Engineer: The target is the bacterial plasmid maintenance system killer protein, and the binder is an 89-residue minibinder. These are the starting sequences.
Target: MHPQQQEEHTWFAKTKGGEWAEAIWHGYAIKKGFPQNLLDVARRKIVMIDAATELRLLKNPPGNHLEKLRGDRTGQYSVRINDQWRACFVWKGGERPYVHSVEIVDYHS
Starting binder: DKKKKKKKKKEGEQSKEELEEELSILKIFAQIYKDRLIEAIKELEEAKKNGDDDEEIEEIEDEIRYLVRKYIRTILAIFDVLLDLEEQQ

Modelled complex:
Amino acid sequence: MHPQQQEEHTWFAKTKGGEWAEAIWHGYAIKKGFPQNLLDVARRKIVMIDAATELRLLKNPPGNHLEKLRGDRTGQYSVRINDQWRACFVWKGGERPYVHSVEIVDYHS
Amino acid sequence: DKKKKKKKKKEGEQSKEELEEELSILKIFAQIYKDRLIEAIKELEEAKKNGDDDEEIEEIEDEIRYLVRKYIRTILAIFDVLLDLEEQQ
């Protein structure tokens, strides 16, 4: 496994949702497909995921609804953006924890 | 029509209570990074006094660089939330 070599210790999935997450992280424009009114919320969730010192602390605020995913997303976690959208990621613990495969996902389409 | 705008923002924005809760969590992250940074700086000073080898000193300095980066980024996230909270007042 080759963790991302980015200085930010954050790595985005190679999917449309990863492209959205990366654009949100850097403040780039999103042409279509993601609601503009959710940009600030999504950014704050991604920033919190990046800043987390321990996975369990992301259970707070409770509105994050931190969830360990199953099925096709086994090994991933998600935090809530709203009722429809979530930020998904893989958590790697240790002394210097980091996340990778970060992406925005349409959860209830 | 200020109330109608506020309702539309609420549907696509976080409430004041949610932002305050996120702020509290970010402060916890920042405090952890700050405490670790203070400890790492003390370790560096002691290692230099004890004449520890260059490899050990570099390892501590690398840890300090990592902690400074995480601390600063977390502090910036805190300011971002604080600015939004002020706008909602």
How does the starting design sit?

Analyst: Its second and third helices do most of the work. On helix 2, binder Phe29 rests on the target's Ala51, Ala52, Thr53 and Leu57, while Glu22 pairs with Lys45. On helix 3, Asp62 and Glu63 pair with the target's Arg96, Arg73 with Asp50, and Asp80 with Arg43 and Arg44. The structures are computed, and every effect on binding comes from a structure prediction model's scoring of the interface, not from a measurement.

Engineer: The first trial makes four edits: G12L, D62E, R73D and E86K. Gly12 lies in a loop and only grazes the target's Asn37, Leu38 and Val41. Asp62 pairs with Arg96, Arg73 pairs with Asp50 and lies against Trp25, and Glu86 has no steady contact. Do the edits leave binding affinity intact?

Analyst: No, predicted affinity drops sharply, and the model finds no reliable placement for the variant, so there are no new contacts to read. One likely factor is R73D, which sets a negative charge where a positive one paired with the target's Asp50. The template stays as it is.

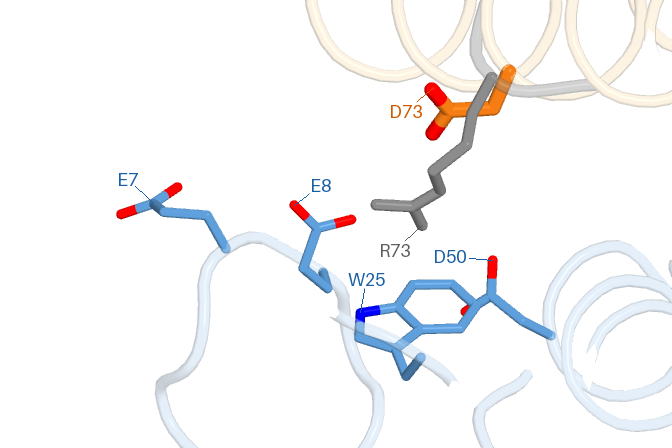
Close-up of R73D, variant laid onto the earlier design's pose, with the old side chain in gray, the new one in orange and target residues Glu7, Glu8, Trp25 and Asp50 in blue. Each close-up shows one of several predicted models, with close polar atoms joined by dashes; a bond that most other predictions lack is treated as absent in the text.

Engineer: Next come E22S, Y33F, A77L and D80E. Glu22 pairs with the target's Lys45 and touches Met48 and Pro61. Tyr33 hydrogen-bonds to the backbone of Ala51 and sits on Thr53. Ala77 grazes Val47, and Asp80 pairs with Arg43 and Arg44. Does this set reduce binding to the target?

Analyst: Yes, it is predicted to reduce it, plainly. Ser22 loses the salt bridge, Phe33 keeps the packing but not the hydrogen bond, and Glu80 pairs only with Arg43. Leu77 does gain packing on Arg44 and Val47. The lost polar contacts probably outweigh that gain. The template is unchanged.

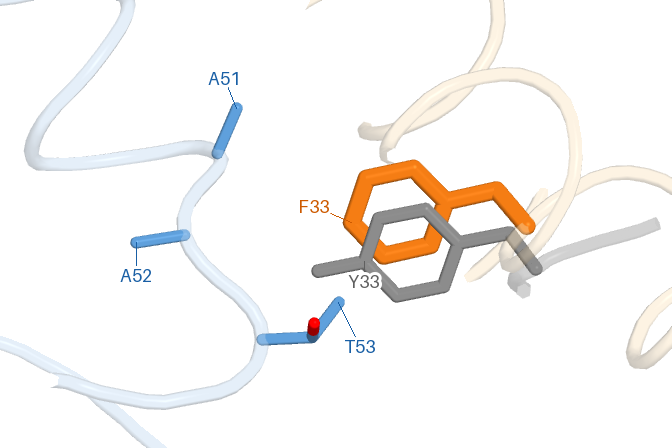
Close-up of Y33F beside target residues Ala51, Ala52 and Thr53.

Engineer: This trial combines G12L, F29L, V68G and R73P. Gly12, Phe29 and Arg73 have the contacts already described, and Val68 on helix 3 has none that is steady. Is the set expected to be affinity-enhancing or affinity-reducing?

Analyst: Expected to be enhancing, by a plain margin. Leu29 keeps only Ala51, and residues 12 and 68 make no steady contact. Pro73 gives up the salt bridge but packs on the target's Trp25 and Val47. Elsewhere, Lys10 now pairs with Asp40 and Glu13 hydrogen-bonds to Asn37. Those new polar contacts may explain the gain, but no single edit can be credited. All four carry forward into the new template.

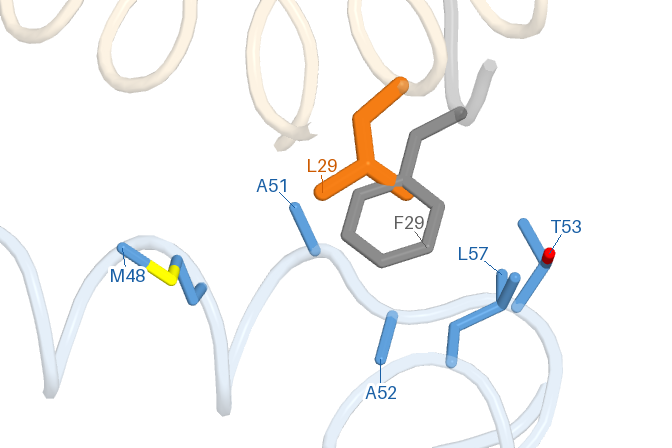
Close-up of F29L beside target residues Met48, Ala51, Ala52, Thr53 and Leu57.

Engineer: On that template, helix 2 takes L19Y, E21L, L29E and I32V. Leu29 packs on the target's Ala51. The others touch lightly: Leu19 at Arg44, Glu21 at Pro61 and Pro62, Ile32 at Thr53. Is affinity left intact?

Analyst: No, a large drop is predicted, again without a dependable pose. L29E is a reasonable suspect, since it puts a charge where a nonpolar side chain met Ala51, but it isn't isolated. The template stands.

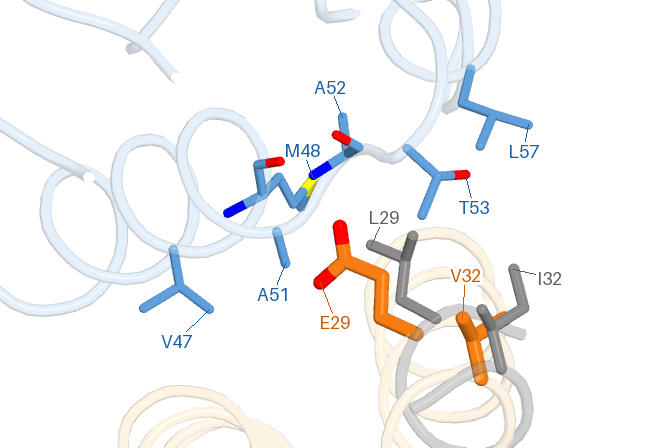
Close-up of L29E and I32V, variant laid onto the earlier design's pose, near target residues Val47, Met48, Ala51, Ala52, Thr53 and Leu57.

Engineer: Now just two edits on helix 3, T74V and A77E. Thr74 grazes the target's Val47 and Ala51, and Ala77 packs on Val47. Do they reduce binding?

Analyst: Yes, the predicted loss is large, and the binder settles in a different pose. Val74 has no steady contact, while Glu77 pairs with the target's Arg43. That salt bridge evidently doesn't compensate, perhaps because a charge replaces a small nonpolar group beside Val47. Neither edit is kept.

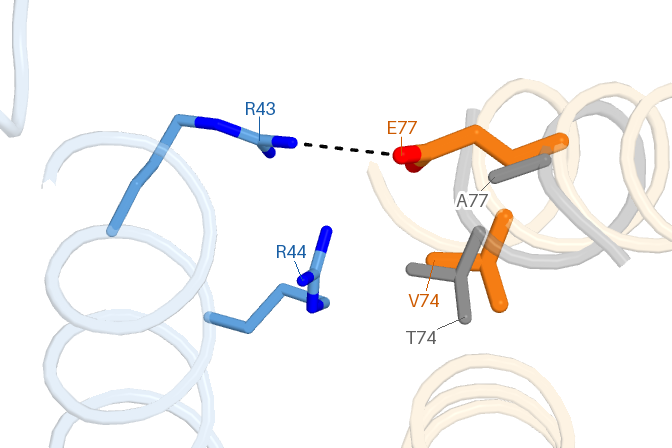
Close-up of A77E and T74V, old binder laid onto the new pose, with target residues Arg43 and Arg44.

Engineer: The next set is E22D, I25A, Y33M and K70E. In the template, Glu22 pairs with the target's Arg44 and Lys45, Ile25 packs on Asn60, and Tyr33 hydrogen-bonds to the backbone of Ala51. Lys70 bonds to Asp50 through both a salt bridge and a backbone hydrogen bond. Enhancing or reducing?

Analyst: Expected to be strongly reducing. Asp22 keeps both salt bridges and Ala25 still touches Asn60, but Met33 only packs on Ala51. Glu70 now sits close to the target's Asp50, and the pose shifts, losing Glu63's pairing with Arg96. Repulsion between the two negative charges at position 70 is a likely contributor. The template holds.

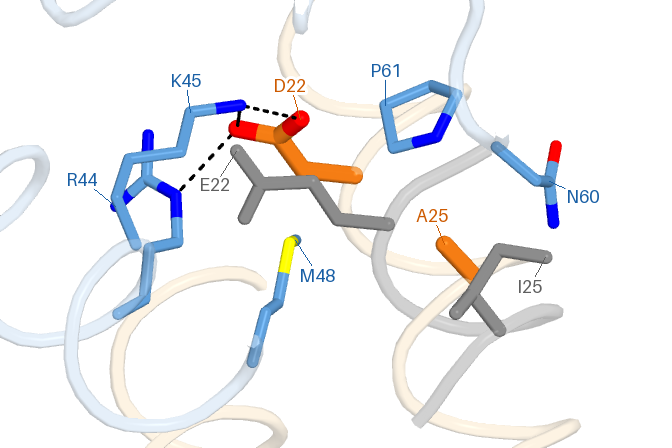
Close-up of E22D and I25A beside target residues Arg44, Lys45, Met48, Asn60 and Pro61.

Engineer: Then E13G, E63S, P73D and D80S. Glu13 hydrogen-bonds to the target's Asn37 and packs on Leu38, Glu63 pairs with Arg96, and Pro73 packs on Trp25 and Val47. Asp80 pairs with Arg43 and Arg44, though it lies near the like-charged Asp40. Does affinity survive?

Analyst: No, predicted affinity falls a long way. Gly13 and Ser63 make no steady contact. Asp73 gains a salt bridge and a backbone hydrogen bond to the target's Arg43 but loses Val47, and Ser80 keeps only a hydrogen bond to Arg44 and packing on Asp40. The pose shifts too, so the loss probably reflects several weakened contacts together. Nothing carries over.

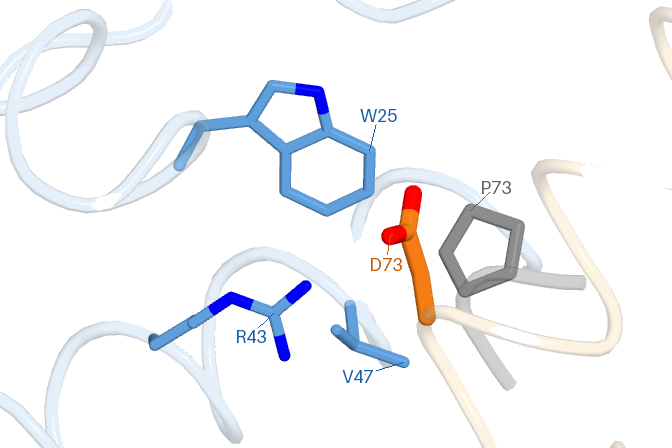
Close-up of P73D beside target residues Trp25, Arg43 and Val47.

Engineer: Helix 3 again: E63R, Y66F, K70Q and A77R. Glu63 pairs with the target's Arg96, Tyr66 packs on that same arginine, Lys70 holds Asp50, and Ala77 packs on Val47. Is binding reduced?

Analyst: Yes, heavily, by prediction, and no trustworthy pose emerges. E63R would bring a positive charge towards the target's Arg96, and K70Q removes the charge that pairs with Asp50. Either could contribute. The template remains.

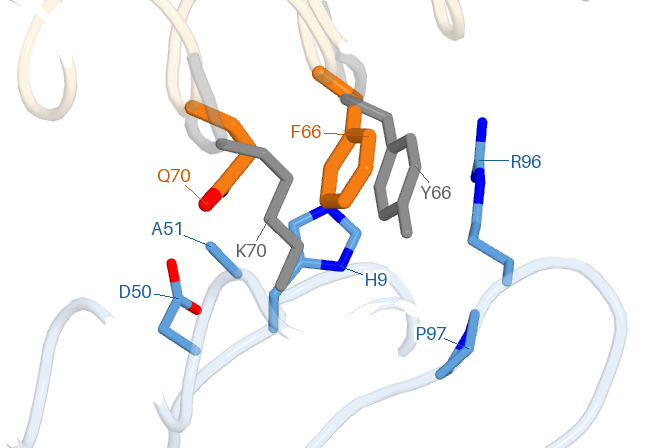
Close-up of K70Q and Y66F, variant laid onto the earlier design's pose, near target residues His9, Asp50, Ala51, Arg96 and Pro97.

Engineer: The loop joins in next, with K10Y, Q14W, E63P and D80E. Lys10 pairs with the target's Asp40, and Gln14 hydrogen-bonds to Arg44 and packs on Val41. Glu63 and Asp80 keep their arginine partners. Which way is affinity expected to go?

Analyst: Expected to be reducing, by a large amount. The pose shifts and all four new residues lack steady target contact. Ile25 gains Met48, but Glu13 loses Asn37. Neither aromatic replacement in the loop can supply the charge of Lys10 or the amide of Gln14, which may be part of the reason. The edits are dropped.

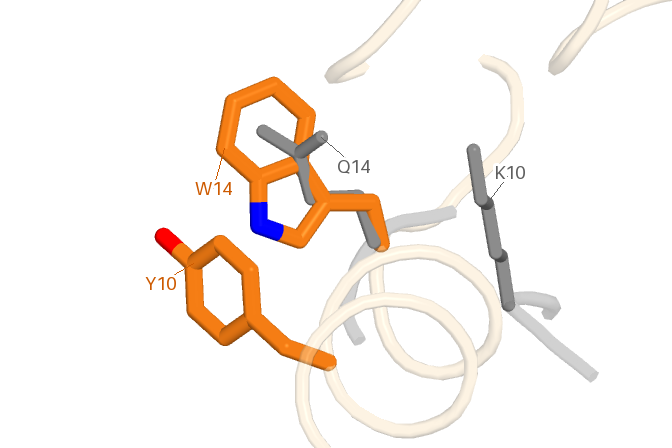
Close-up of Q14W and K10Y, old binder laid onto the new pose, with no target residue close enough to be drawn.

Engineer: A smaller set follows, K70N and P73L. Lys70 holds the target's Asp50, and Pro73 packs on Trp25 and Val47. Is affinity intact?

Analyst: No, a large drop is predicted, with no pose worth interpreting. Asparagine is shorter than lysine and uncharged, so it can't form the salt bridge to Asp50. How much P73L adds is unknown. The template stays.

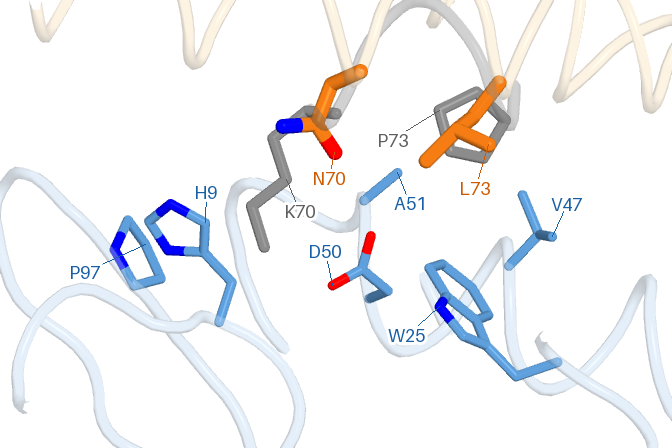
Close-up of K70N and P73L, variant laid onto the earlier design's pose, near target residues His9, Trp25, Val47, Asp50, Ala51 and Pro97.

Engineer: Position 70 changes once more, in E13T with K70S. Glu13 hydrogen-bonds to the target's Asn37, and Lys70 has its usual hold on Asp50. Does this pair reduce binding?

Analyst: Yes, the predicted reduction is large. Thr13 only brushes Leu38 and Val41. Ser70 does hydrogen-bond to the target's Asp50, and so does Tyr33 in the shifted pose, but Tyr66 leaves Arg96. A hydrogen bond without the positive charge seems a poor substitute at position 70. Both edits are discarded.

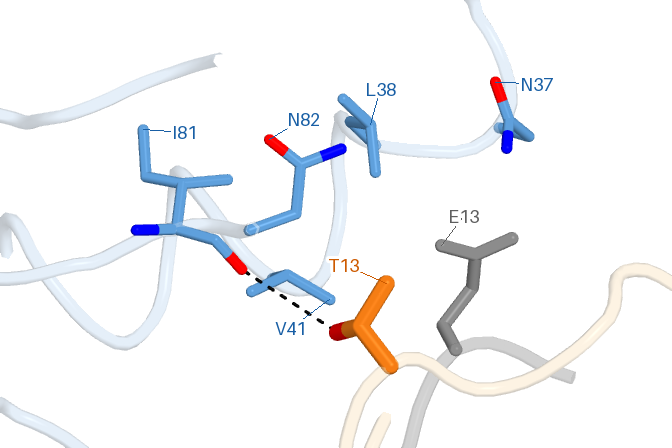
Close-up of E13T beside target residues Asn37, Leu38, Val41, Ile81 and Asn82.

Engineer: Now L26G and D80N. Leu26 lightly touches the target's Val47 and Met48. Asp80 pairs with Arg43 and Arg44 but sits near Asp40. Enhancing or reducing?

Analyst: Expected to be reducing, plainly rather than drastically. Gly26 makes no steady contact, and Asn80 keeps Arg44 but loses Arg43. Removing the like charge near the target's Asp40 doesn't rescue the design, probably because the salt bridges go with it. The template is retained.

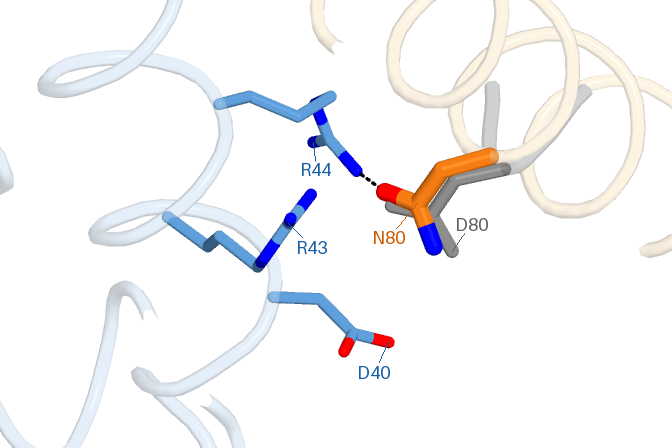
Close-up of D80N beside target residues Asp40, Arg43 and Arg44.

Engineer: Position 26 gets a different side chain in L26F, paired with K70R. The old contacts are the same: Leu26 lightly on Val47 and Met48, Lys70 on Asp50. Does affinity stay where it was?

Analyst: No, predicted affinity actually increases, by a plain margin. Phe26 packs on the target's Arg44, Val47 and Met48. Arg70 keeps the salt bridge and backbone hydrogen bond at Asp50 and adds Ala51. Nearby, Ile25 reaches Met48 and Arg69 reaches Trp11. A larger nonpolar side chain at 26 and a retained positive charge at 70 both fit the gain, though the trial can't separate them. Both edits join the template.

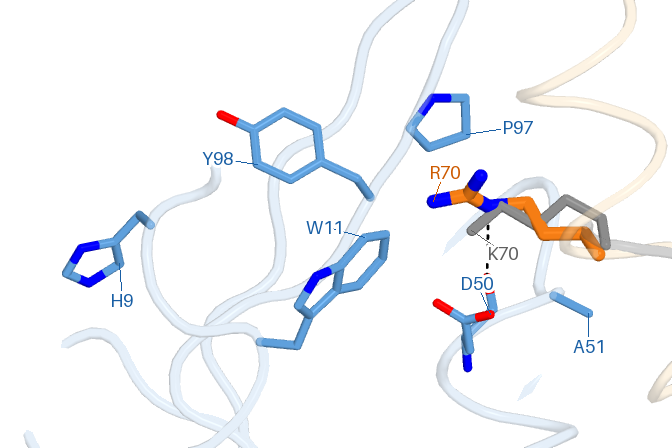
Close-up of K70R beside target residues His9, Trp11, Asp50, Ala51, Pro97 and Tyr98.

Engineer: On the updated template, E13L and R70Y. Glu13 hydrogen-bonds to the target's Asn37 and packs on Leu38 and Val41. Arg70 holds Asp50 and packs on Ala51. Is binding reduced?

Analyst: Yes, a plain reduction is predicted. Leu13 still packs on Asn37 and Leu38, without the hydrogen bond. Tyr70 packs on Asp50 and Ala51 and bonds to the target's Gln4, but the salt bridge is gone, which likely matters. Asp62 also loses Arg96. The template doesn't change.

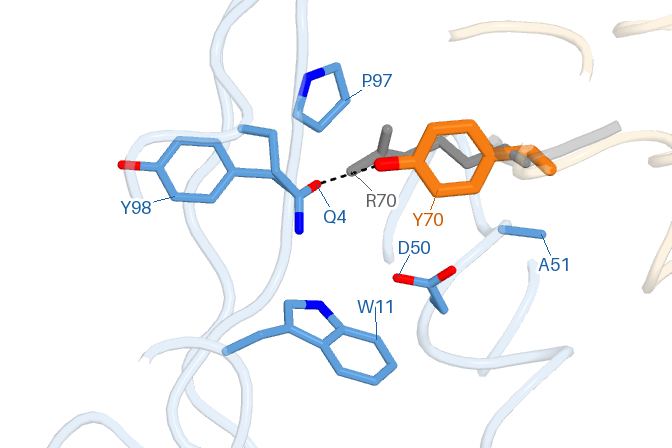
Close-up of R70Y beside target residues Gln4, Trp11, Asp50, Ala51, Pro97 and Tyr98.

Engineer: Four edits now: K10R, E13S, E22G and R70L. Lys10 no longer has a steady contact in this template. Glu13 holds the target's Asn37, Glu22 pairs with Arg44 and Lys45, and Arg70 with Asp50. Enhancing or reducing?

Analyst: Expected to be strongly reducing, with no pose the model can settle on. E22G and R70L both remove charges that pair with the target, a probable cause, though their shares can't be divided. The set is rejected.

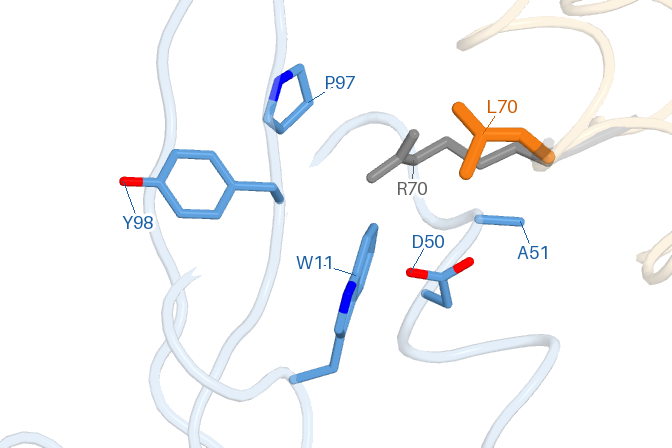
Close-up of R70L, variant laid onto the earlier design's pose, near target residues Trp11, Asp50, Ala51, Pro97 and Tyr98.

Engineer: And D62E with E63S? Both old residues pair with the target's Arg96. Does affinity hold?

Analyst: Yes, predicted affinity is about intact. Glu62 only brushes Met1 and Arg96, and Ser63 only brushes Arg96. The salt bridges there may therefore add little in this pose. With no improvement, the template is kept as it was.

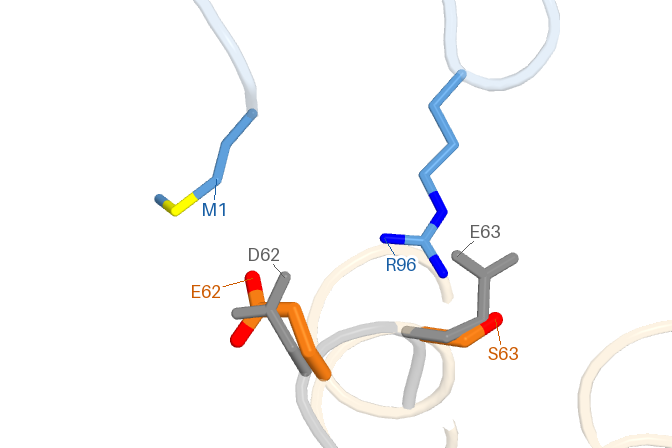
Close-up of D62E and E63S beside target residues Met1 and Arg96.

Engineer: So which design ends up best?

Analyst: The template carrying G12L, F29L, V68G, R73P, L26F and K70R. It is predicted to bind far better than the start, with a confidently modelled interface, though whether it really binds is unknown.
Final binder: DKKKKKKKKKELEQSKEELEEELSIFKILAQIYKDRLIEAIKELEEAKKNGDDDEEIEEIEDEIRYLGRRYIPTILAIFDVLLDLEEQQ

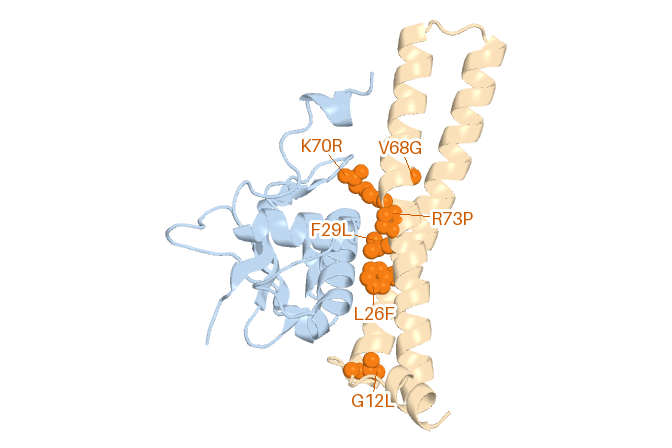
The whole final complex, target in pale blue and binder in pale orange, with the side chains that differ from the start as orange spheres.

Engineer: What does this target want from a binder?

Analyst: The predictions favor a positive side chain at binder position 70, facing the target's Asp50. Lysine and arginine both appear in templates, while every acidic, neutral polar, aromatic or aliphatic replacement came in a losing set. They also favor nonpolar side chains along helix 2: phenylalanine at 26 against Val47 and Met48, and leucine at 29 against Ala51.

Tyr33 is best left alone for its bond to the backbone of Ala51, as is Glu22 for its pairing with Arg44 and Lys45. In the loop, Glu13 suits Asn37. Asp80 suits Arg43 and Arg44 despite the nearby Asp40, and even glutamate there appeared only in losing sets. Proline at 73, on Trp25 and Val47, is favored over aspartate or leucine.

What to avoid is a negative charge facing Asp50, or charge at 77 beside Val47. The acids facing Arg96 look more negotiable, since softening both changed little. Most of this remains tentative, because the edits always came in groups.